The target is an Spx/MgsR family transcriptional regulator: MLKVYGIKNCNSMKKAFDLLNELGLQYEFHDYKKQGIDAESVKKWLDEKGADLILNKKGTTWKKLSEQEQQHALASEENLIETLVNHTSMIKRPVITDGTVKVVGFDEAQIRALK

The starting antibody Fv has a heavy chain (HC) and a light chain (LC), each numbered sequentially: VH: EVQLLESGGRLVQPGGSLTLSCAASGFFISLTNMSWLRQAPGKGLEWVSGIIKEEPNIYYAASVKGRFTISRDNSKNTLYLQMNSLTADDTAVYYCAKHRYEGLRVIGFPYWGQGTLVTVSS VL: DIQMTQSPSTLSASVGDRVNITCRASQSVDDYLAWYQQKPGKAPKFLMYKASILKTGVPSRFSGSGSGTEFTLTISSLQPDDFATYYCQHSENPLVTFGQGTKVEIK

In silico complex, binder last:
């Protein structure tokens, strides 16, 4: 079963939903605004894909952190997990899983490859 | 290395106001969720207020809502509790605490300060 | 609101005894329950979360069990350092609720 993590009011998410529906793929949506995210899931995503792929450094939430705050968040996996659980906007959207992480961020080719 | 240090507790008359401070070190308050808790003399623990999630979701126990205001200053790494309209029922040791968090749930408070005593008495 | 009720309120025990403390929720909380130890004049000490997961550094004589509405904290062989008041805690976003406490006293 595909799981799609993100929020509803986001262009990347709309494009992902539209494409998944076009492909006829079944999925369960996990809405950060309603459900948050647990540390176990974030740890698994980081272990599988690494911080460079999972962390959204281009968003305003990350950019408004001081250099010291950013360094602290990156200093250990434990610190990064805590940061992402508390600030889900710092996670690239969507994250699409099927047992393991398949797609991070909107990528039409990677989503089409799910079929 | 996580340390929390409360200050500002003192004797206050009923109807008075007081601001508590909690200085954090070993982590950045901007990157985590924080709460105030209290314990009246000889009584159990009571959650008072919390700042939860990235965009401030600020929550209060019913007993303090409208009278207390939680806030933080990220540049000073300090959490505050502004307490107004104090009554004898507000007499307690006040603690600040760092959350352990999973999903939208506070699953525990692994780090506490030493507490600061607020006494509300004529 | 979920009410957390602990029993007993006070427990007298000797060093070496097996001690059980019960926490009951007024409705199911799954396994989202934490336990704390508190000694007079000190802040609470976080013992475990999710009913049974010990915080690093907590002695293995402490264990937790249960799910849903009934939970138990067990001390398999009580030590002198274990005479204290114990609290259970649940959070149902954003509400945080503690049990009223169980005082473990020397017999």
């Amino acid at each position: 079963m595909l799981k799609v993590y993100g929020i509803k009011n986001c262009n990347s998410m709309k494009k992902a939903f539209d494409l998944l529906n076009e492909l006829g793929l079944q999925y369960e949506f996990h809405d950060y605004k309603k459900q948050g995210i647990d540390a176990e899931s974030v740890k698994k995503w980081l272990d599988e894909k690494g911080a460079d792929l999972i962390l959204n450094k281009k968003g305003t939430t990350w950019k408004k952190l001081s250099e010291q705050e950013q360094q602290h968040a990156l200093a250990s996996e434990e610190n990064l997990i805590e940061t992402l659980v508390n600030h889900t906007s710092m996670i690239k959207r969507p994250v699409i899983t099927d047992g393991t992480v398949k797609v991070v961020g909107f990528d039409e080719a990677q989503i089409r490859a799910l079929k | 290395e996580v340390q929390l240090l409360e200050s500002g507790g003192r004797l206050v008359q009923p109807g008075g106001s007081l601001t508590l401070s909690c200085a954090a070190s070993g982590f950045f308050i901007s990157l985590t969720n924080m709460s105030w808790l209290r314990q009246a003399p000889g009584k159990g623990l009571e959650w008072v207020s919390g700042i939860i999630k990235e965009e401030p979701n600020i929550y209060y126990a019913a007993s303090v809502k409208g009278r207390f205001t939680i806030s933080r200053d990220n540049s000073k790494n300090t959490l505050y509790l502004q307490m107004n309209s104090l009554t004898a029922d507000d007499t307690a040791v006040y603690y600040c605490a760092k959350h352990r968090y999973e999903g939208l749930r506070v699953i525990g408070f692994p780090y506490w300060g030493q507490g600061t005593l607020v006494t509300v008495s004529s | 609101d979920i009410q957390m009720t602990q029993s007993p309120s006070t427990l007298s025990a000797s060093v070496g005894d097996r001690v059980n403390i019960t926490c009951r929720a007024s409705q199911s909380v799954d396994d989202y329950l934490a336990w704390y130890q508190q000694k007079p004049g000190k802040a609470p000490k976080f013992l475990m979360y999710k009913a049974s997961i010990l915080k690093t550094g907590v002695p293995s004589r402490f264990s937790g069990s249960g799910s849903g509405t009934e939970f138990t904290l067990t001390i398999s062989s009580l030590q002198p350092d274990d005479f204290a008041t114990y609290y259970c805690q649940h959070s149902e976003n954003p509400l945080v609720t503690f049990g009223q406490g169980t005082k473990v006293e020397i017999k």

All structures and binding effects here are computed by a predictive model, not measured.

HC Leu104, in CDR-H3, lies against target Lys34, Gln35 and Gly36. What does L104M do?

Predicted binding is essentially unchanged, so leucine stays. Methionine keeps Gln35 and Gly36 but loses Lys34, suggesting that a similar nonpolar chain serves equally well.

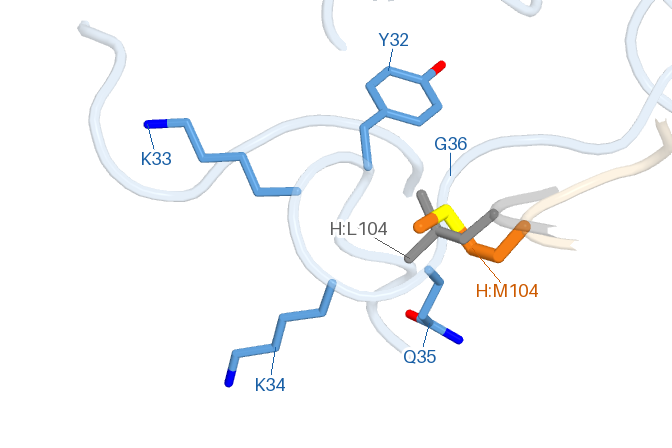
HC L104M by target Tyr32 through Gly36, with the old side chain gray, the new one orange and target residues blue. Each close-up shows one of several predicted models, with close polar atoms joined by dashes; some don't hold up in repeat predictions, and the text doesn't count them.

In CDR-H1, HC Leu31 rests against target Leu65 and Glu69, and its backbone hydrogen-bonds to Asn86. How does L31T fare?

It is predicted to impair binding severely. The model finds no reliable arrangement for the complex. Shorter and more polar, threonine probably covers Leu65 poorly.

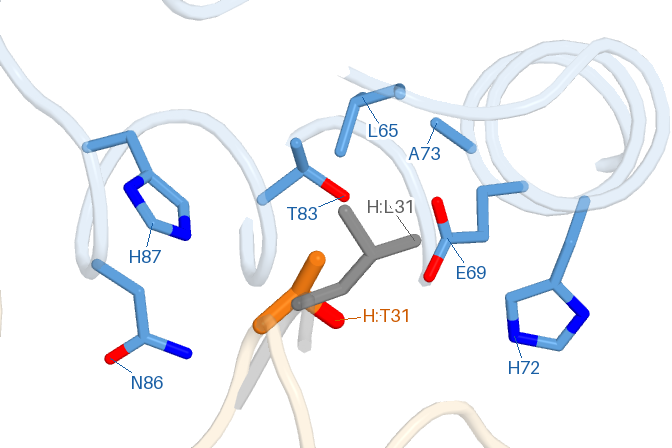
HC L31T near target Leu65, Glu69 and Asn86.

What if the same leucine, beside target Leu65 and Glu69, takes the nonpolar mutation L31V?

This candidate is far less likely to bind, by the model, and its placement is uncertain. Nonpolar character alone seems insufficient, as valine lacks leucine's reach.

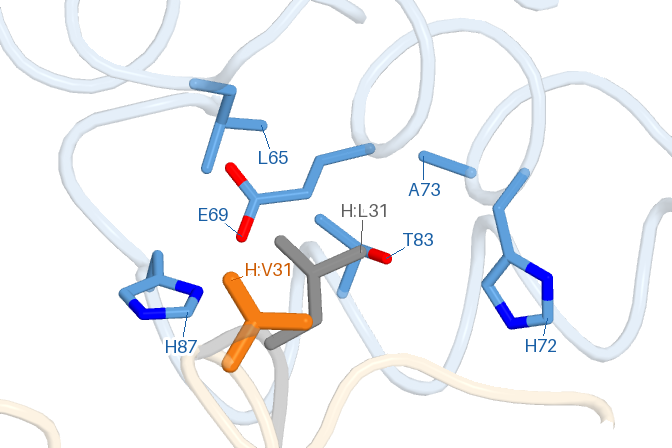
HC L31V near target Leu65 and Glu69.

Next door, HC Ser30 hydrogen-bonds to target Glu69 and, through its backbone, to His87. What follows from S30Y?

The candidate underperforms badly in silico, with no dependable docked structure. Tyrosine keeps a hydroxyl, but its rigid ring may hold that group away from Glu69.

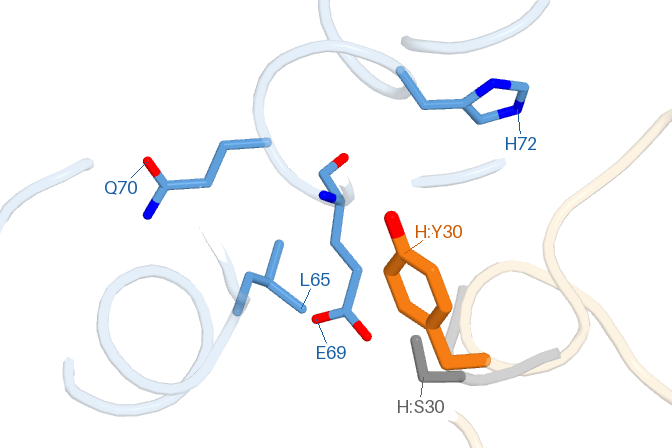
HC S30Y near target Leu65, Glu69 and His72.

HC Phe27 grazes target His72, and HC Asn33 hydrogen-bonds to Asn86. HC Glu102 sits against the like-charged Asp38, and HC Leu104 covers Lys34 through Gly36. What about F27H + N33D + E102R + L104E?

The combination is predicted to bind much more weakly. Although arginine might seem to suit Asp38, no trustworthy complex emerges, and no single mutation can be blamed.

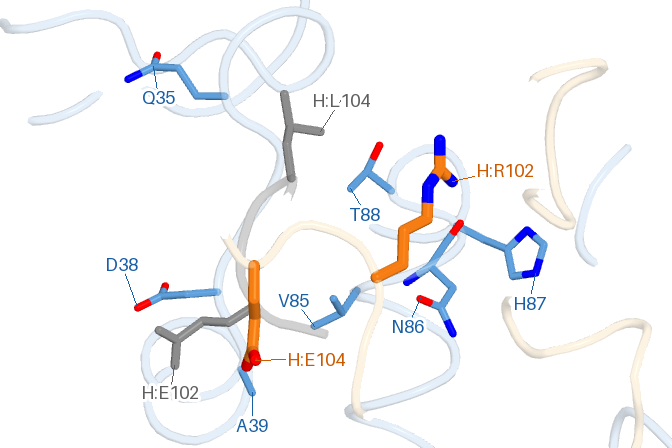
HC L104E + E102R overlaid on the working design's pose, near target Gln35, Asp38 and Val85.

How does a ring, through L31H, compare with HC Leu31 against target Leu65 and Glu69?

By the model, binding becomes much less likely, and the interface cannot be assigned. Together with threonine and valine, histidine suggests that this site needs leucine's shape as well as its hydrophobicity.

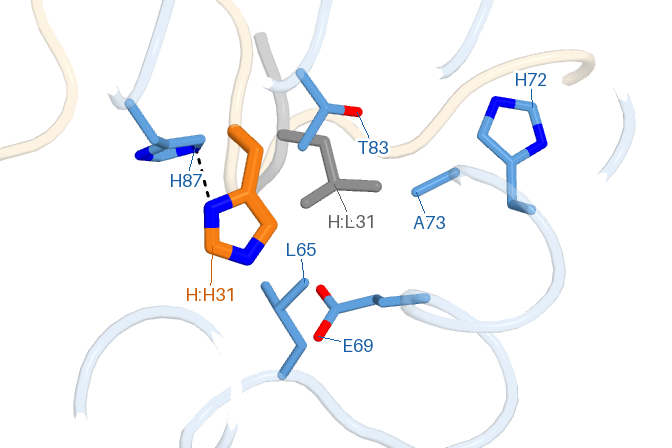
HC L31H near target Leu65, Glu69 and His87.

HC Thr32, in CDR-H1, hydrogen-bonds to Glu82 on a target helix. What happens when T32V swaps its hydroxyl for a methyl?

The mutation is predicted to improve binding greatly and enters the working design. Valine nestles against Glu82, while HC Glu102 gains a hydrogen bond to the Ala39 backbone and contact with Val85. The backbone bonds from HC Ser30 and Leu31 disappear, as does HC Glu54's contact with His87. Perhaps nonpolar packing is worth more here than a hydroxyl that must shed water to bind.

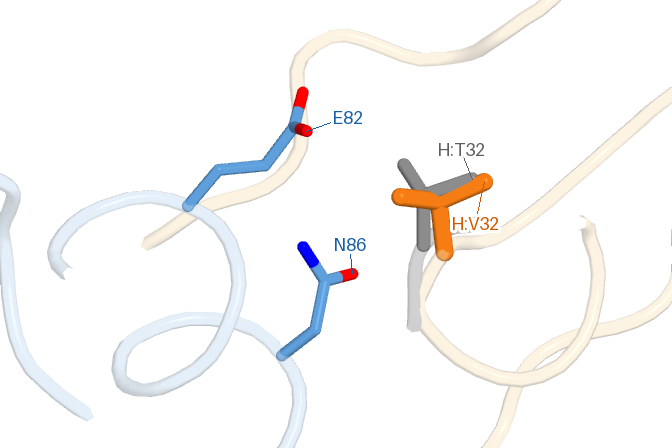
HC T32V beside target Glu82 and Asn86.

HC Glu54, in CDR-H2, now only brushes target Asn86, and HC Tyr101 skims Val85 and Asn86. HC Glu102 meets Asp38, Ala39 and Val85, while HC Gly103 bonds backbone to backbone with Ile37. Where does E54T + Y101S + E102R + G103A lead?

It falls far short of the working design in silico, and the model cannot settle on a complex. E102R again appears in a losing set, but its own effect remains unknown.

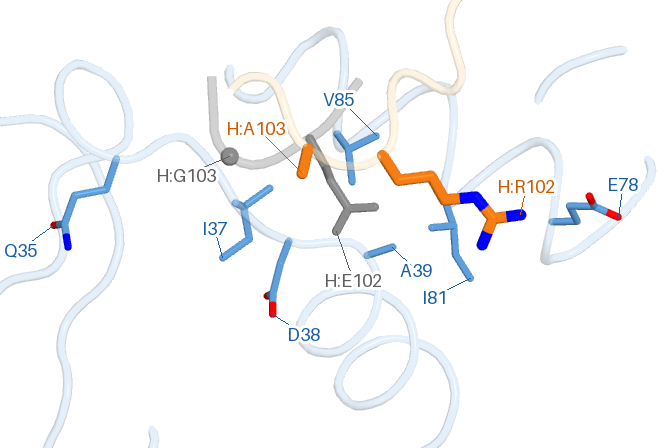
HC E102R + G103A overlaid on the working design's pose, near target Ile37, Asp38 and Ala39.

HC Phe27 lightly meets target His72, HC Leu31 contacts Leu65 and His87, HC Lys53 leans on His87, and HC Leu104 spans Lys34 through Gly36. What is the effect of F27L + L31F + K53R + L104R?

Much weaker binding is predicted, without a credible binding geometry. Losing Leu31 is a plausible cause given the earlier candidates, though the other mutations may contribute.

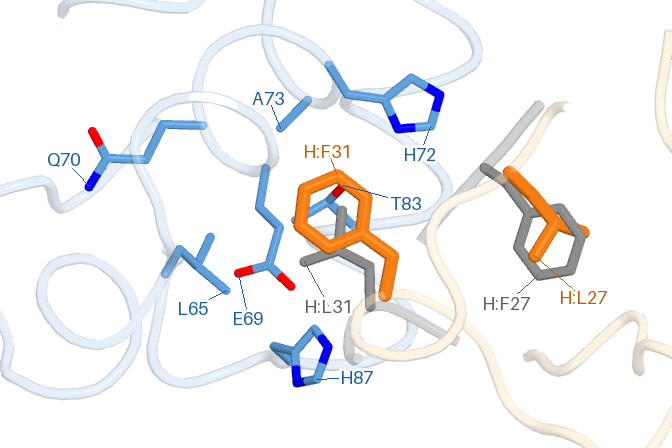
HC L31F + F27L near target Leu65, Glu69 and His72.

HC Asn33 hydrogen-bonds to target Asn86, and HC Tyr101 skims Val85 and Asn86. HC Gly103 pairs with the Ile37 backbone, and HC Leu104 lies along Lys34 through Gly36. How does N33P + Y101M + G103N + L104W compare?

This candidate outperforms the working design by a wide margin in silico and replaces it. HC Pro33 rests against Asn86, and HC Met101 stays peripheral. HC Asn103 keeps the Ile37 bond, touches Asp38 and hydrogen-bonds to its backbone. HC Trp104 hydrogen-bonds to the backbone at Tyr32 and Lys33 while contacting Gln35, Gly36, Asn86 and Thr88. Its broad ring plausibly bridges two stretches of the target, but credit belongs to the whole set.

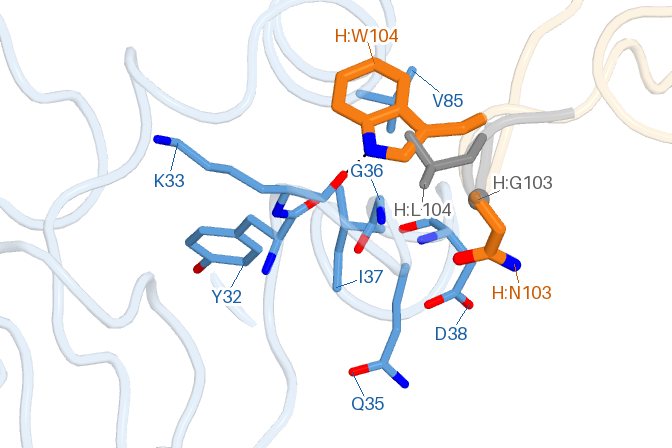
HC L104W + G103N near target Tyr32, Lys33 and Gln35 through Asp38.

HC Phe28 lies against target Gln68, Glu69 and His72, HC Val32 against Glu82, and HC Lys53 against His87. HC Trp104 reaches from Tyr32 to Thr88. What comes of F28I + V32I + K53P + W104L?

These mutations are predicted to impair binding sharply. The first three positions keep their partners, but HC Leu104 reaches only Lys34, Gln35 and Gly36. Losing tryptophan's backbone bonds and span is the most visible explanation, though it is not isolated here.

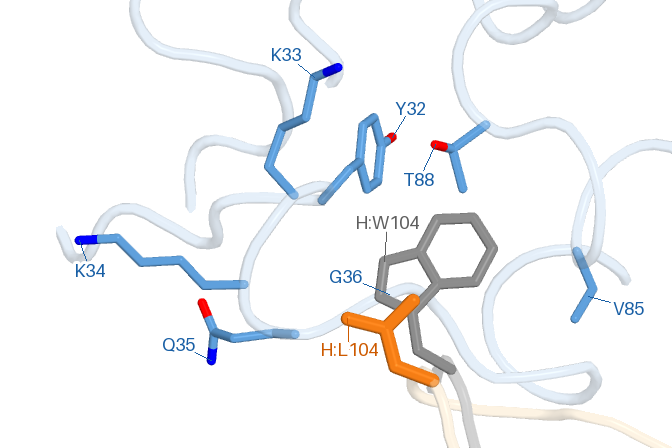
HC W104L near target Tyr32 through Gly36 and Thr88.

HC Phe28 contacts target Gln68, Glu69 and His72, and HC Ser30 bonds to Glu69. HC Arg100 grazes Ala39, and HC Asn103 holds the backbone of Ile37 and Asp38. How does the model judge F28M + S30D + R100D + N103Y?

It finds binding far less likely and offers no reliable structure. Aspartate at HC position 30 could repel Glu69, and tyrosine may not reproduce asparagine's bond to Asp38, but the causes cannot be separated.

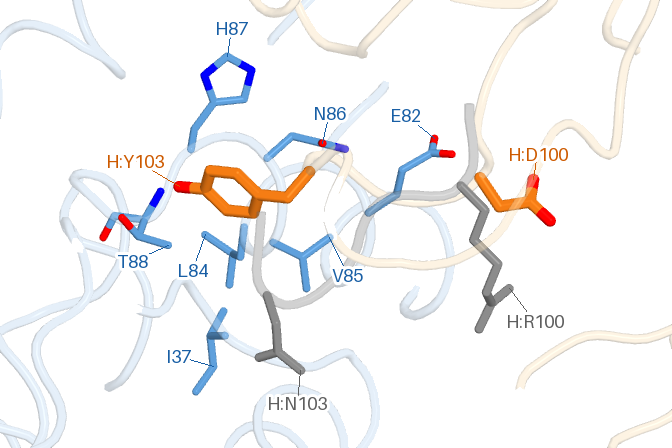
HC N103Y + R100D overlaid on the working design's pose, near target Ile37, Glu82 and Val85.

HC Phe28 meets target Gln68, Glu69 and His72, HC Lys53 meets His87, and HC Trp104 spans Tyr32 to Thr88. LC Ile53, in CDR-L2, has no consistent partner. What results from HC F28L + K53P + W104G with LC I53T?

The candidate underperforms heavily in silico. HC Leu28 and Pro53 keep the same partners, and LC Thr53 stays uninvolved, but HC Gly104 retains only a backbone bond with Gln35. HC Leu31 trades its hydrogen bond to His87 for simple contact, and HC Glu102 loses its bond to Ala39. The missing ring is again a likely cause.

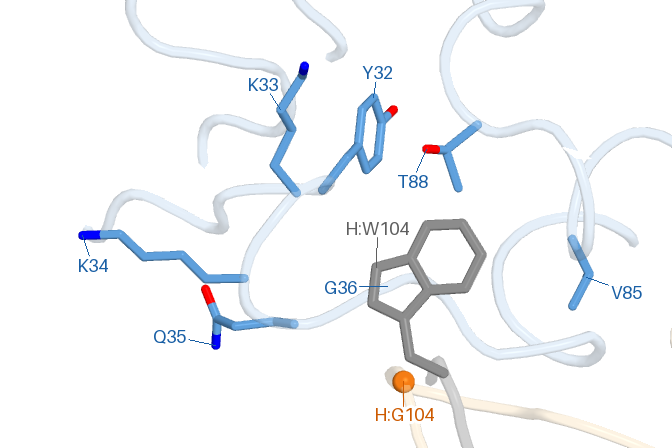
HC W104G near target Tyr32 through Gly36 and Thr88.

What does W104S do alone, given HC Trp104's bonds to target Tyr32 and Lys33 and its contacts with Gln35, Gly36, Asn86 and Thr88?

It is predicted to bind far more weakly. Serine manages only a hydrogen bond to the Gly36 backbone. HC Glu54 gains a bond to Ser89, but HC Glu102 lets go of Ala39. This single mutation shows that the position matters, probably because a small polar group cannot replace the ring's broad surface.

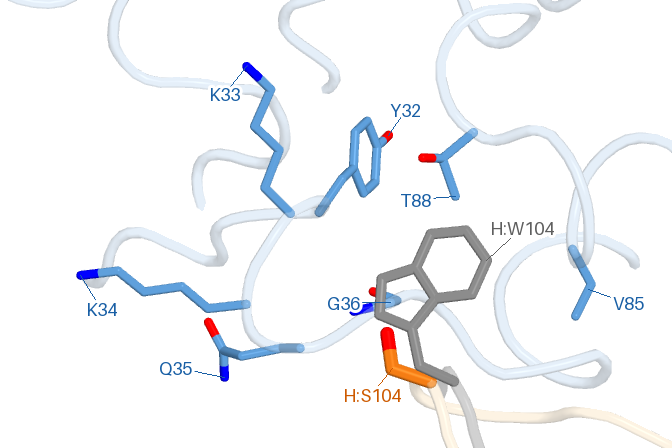
HC W104S near target Tyr32 through Gly36 and Thr88.

HC Ser30 still hydrogen-bonds to target Glu69. What difference does S30R make?

Predicted binding hardly moves, and serine remains. Arginine forms a salt bridge with Glu69, lies against it and Leu65, and bonds to His87 through its backbone. The cost of desolvating and ordering a long side chain may offset these gains. Its flexibility may also explain why it is tolerated where tyrosine is not.

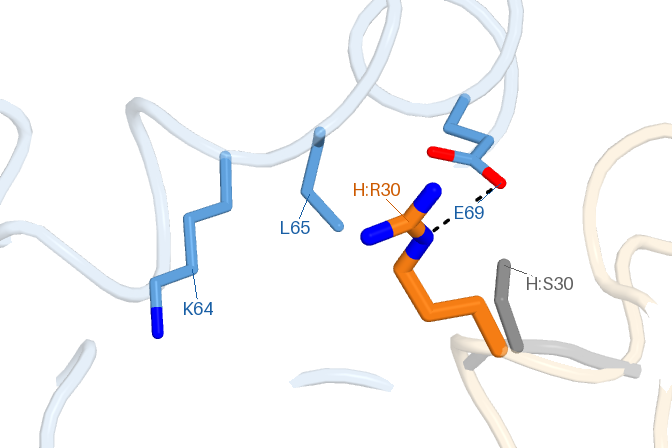
HC S30R near target Lys64, Leu65 and Glu69.

HC Phe27, in CDR-H1, only brushes target His72. How does F27H fare by itself?

It performs about equally in silico, so phenylalanine stays. Histidine makes the same glancing contact, suggesting that this position contributes little.

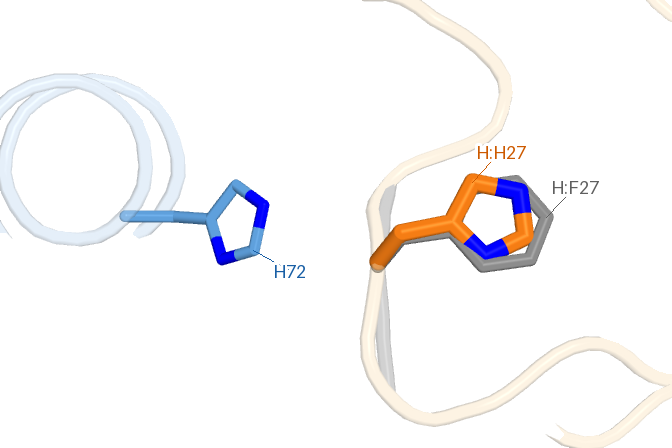
HC F27H beside target His72.

The best design carries HC T32V + N33P + Y101M + G103N + L104W. It has a confidently modelled interface and is predicted to bind much more tightly than the start: VH: EVQLLESGGRLVQPGGSLTLSCAASGFFISLVPMSWLRQAPGKGLEWVSGIIKEEPNIYYAASVKGRFTISRDNSKNTLYLQMNSLTADDTAVYYCAKHRMENWRVIGFPYWGQGTLVTVSS VL: DIQMTQSPSTLSASVGDRVNITCRASQSVDDYLAWYQQKPGKAPKFLMYKASILKTGVPSRFSGSGSGTEFTLTISSLQPDDFATYYCQHSENPLVTFGQGTKVEIK

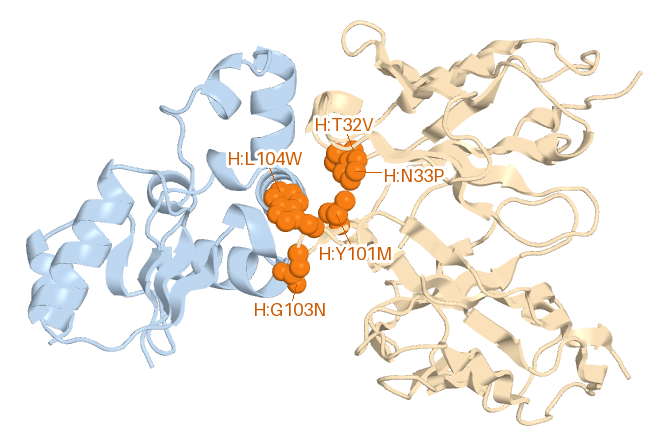
The final complex, with the target pale blue, the binder pale orange and mutated side chains as orange spheres.

The predictions favor a heavy-chain interface. In CDR-H3, they favor tryptophan at 104, bonding to the target's Tyr32 and Lys33 backbone and reaching Asn86 and Thr88. In CDR-H1, they favor leucine at 31 against target Leu65 and Glu69, valine at 32 against Glu82, and serine or arginine at 30 for Glu69.

HC Asn103, bonded to the target's Ile37 and Asp38 backbone, and HC Pro33, against Asn86, are supported only as part of a set. HC Phe28, Lys53, Glu102 and the salt bridge from HC Lys98 to target Glu82 complete the modelled interface, but none is tested alone.

The predictions argue against shrinking HC Trp104, putting shorter or ring-shaped side chains at HC position 31, and placing tyrosine at HC position 30.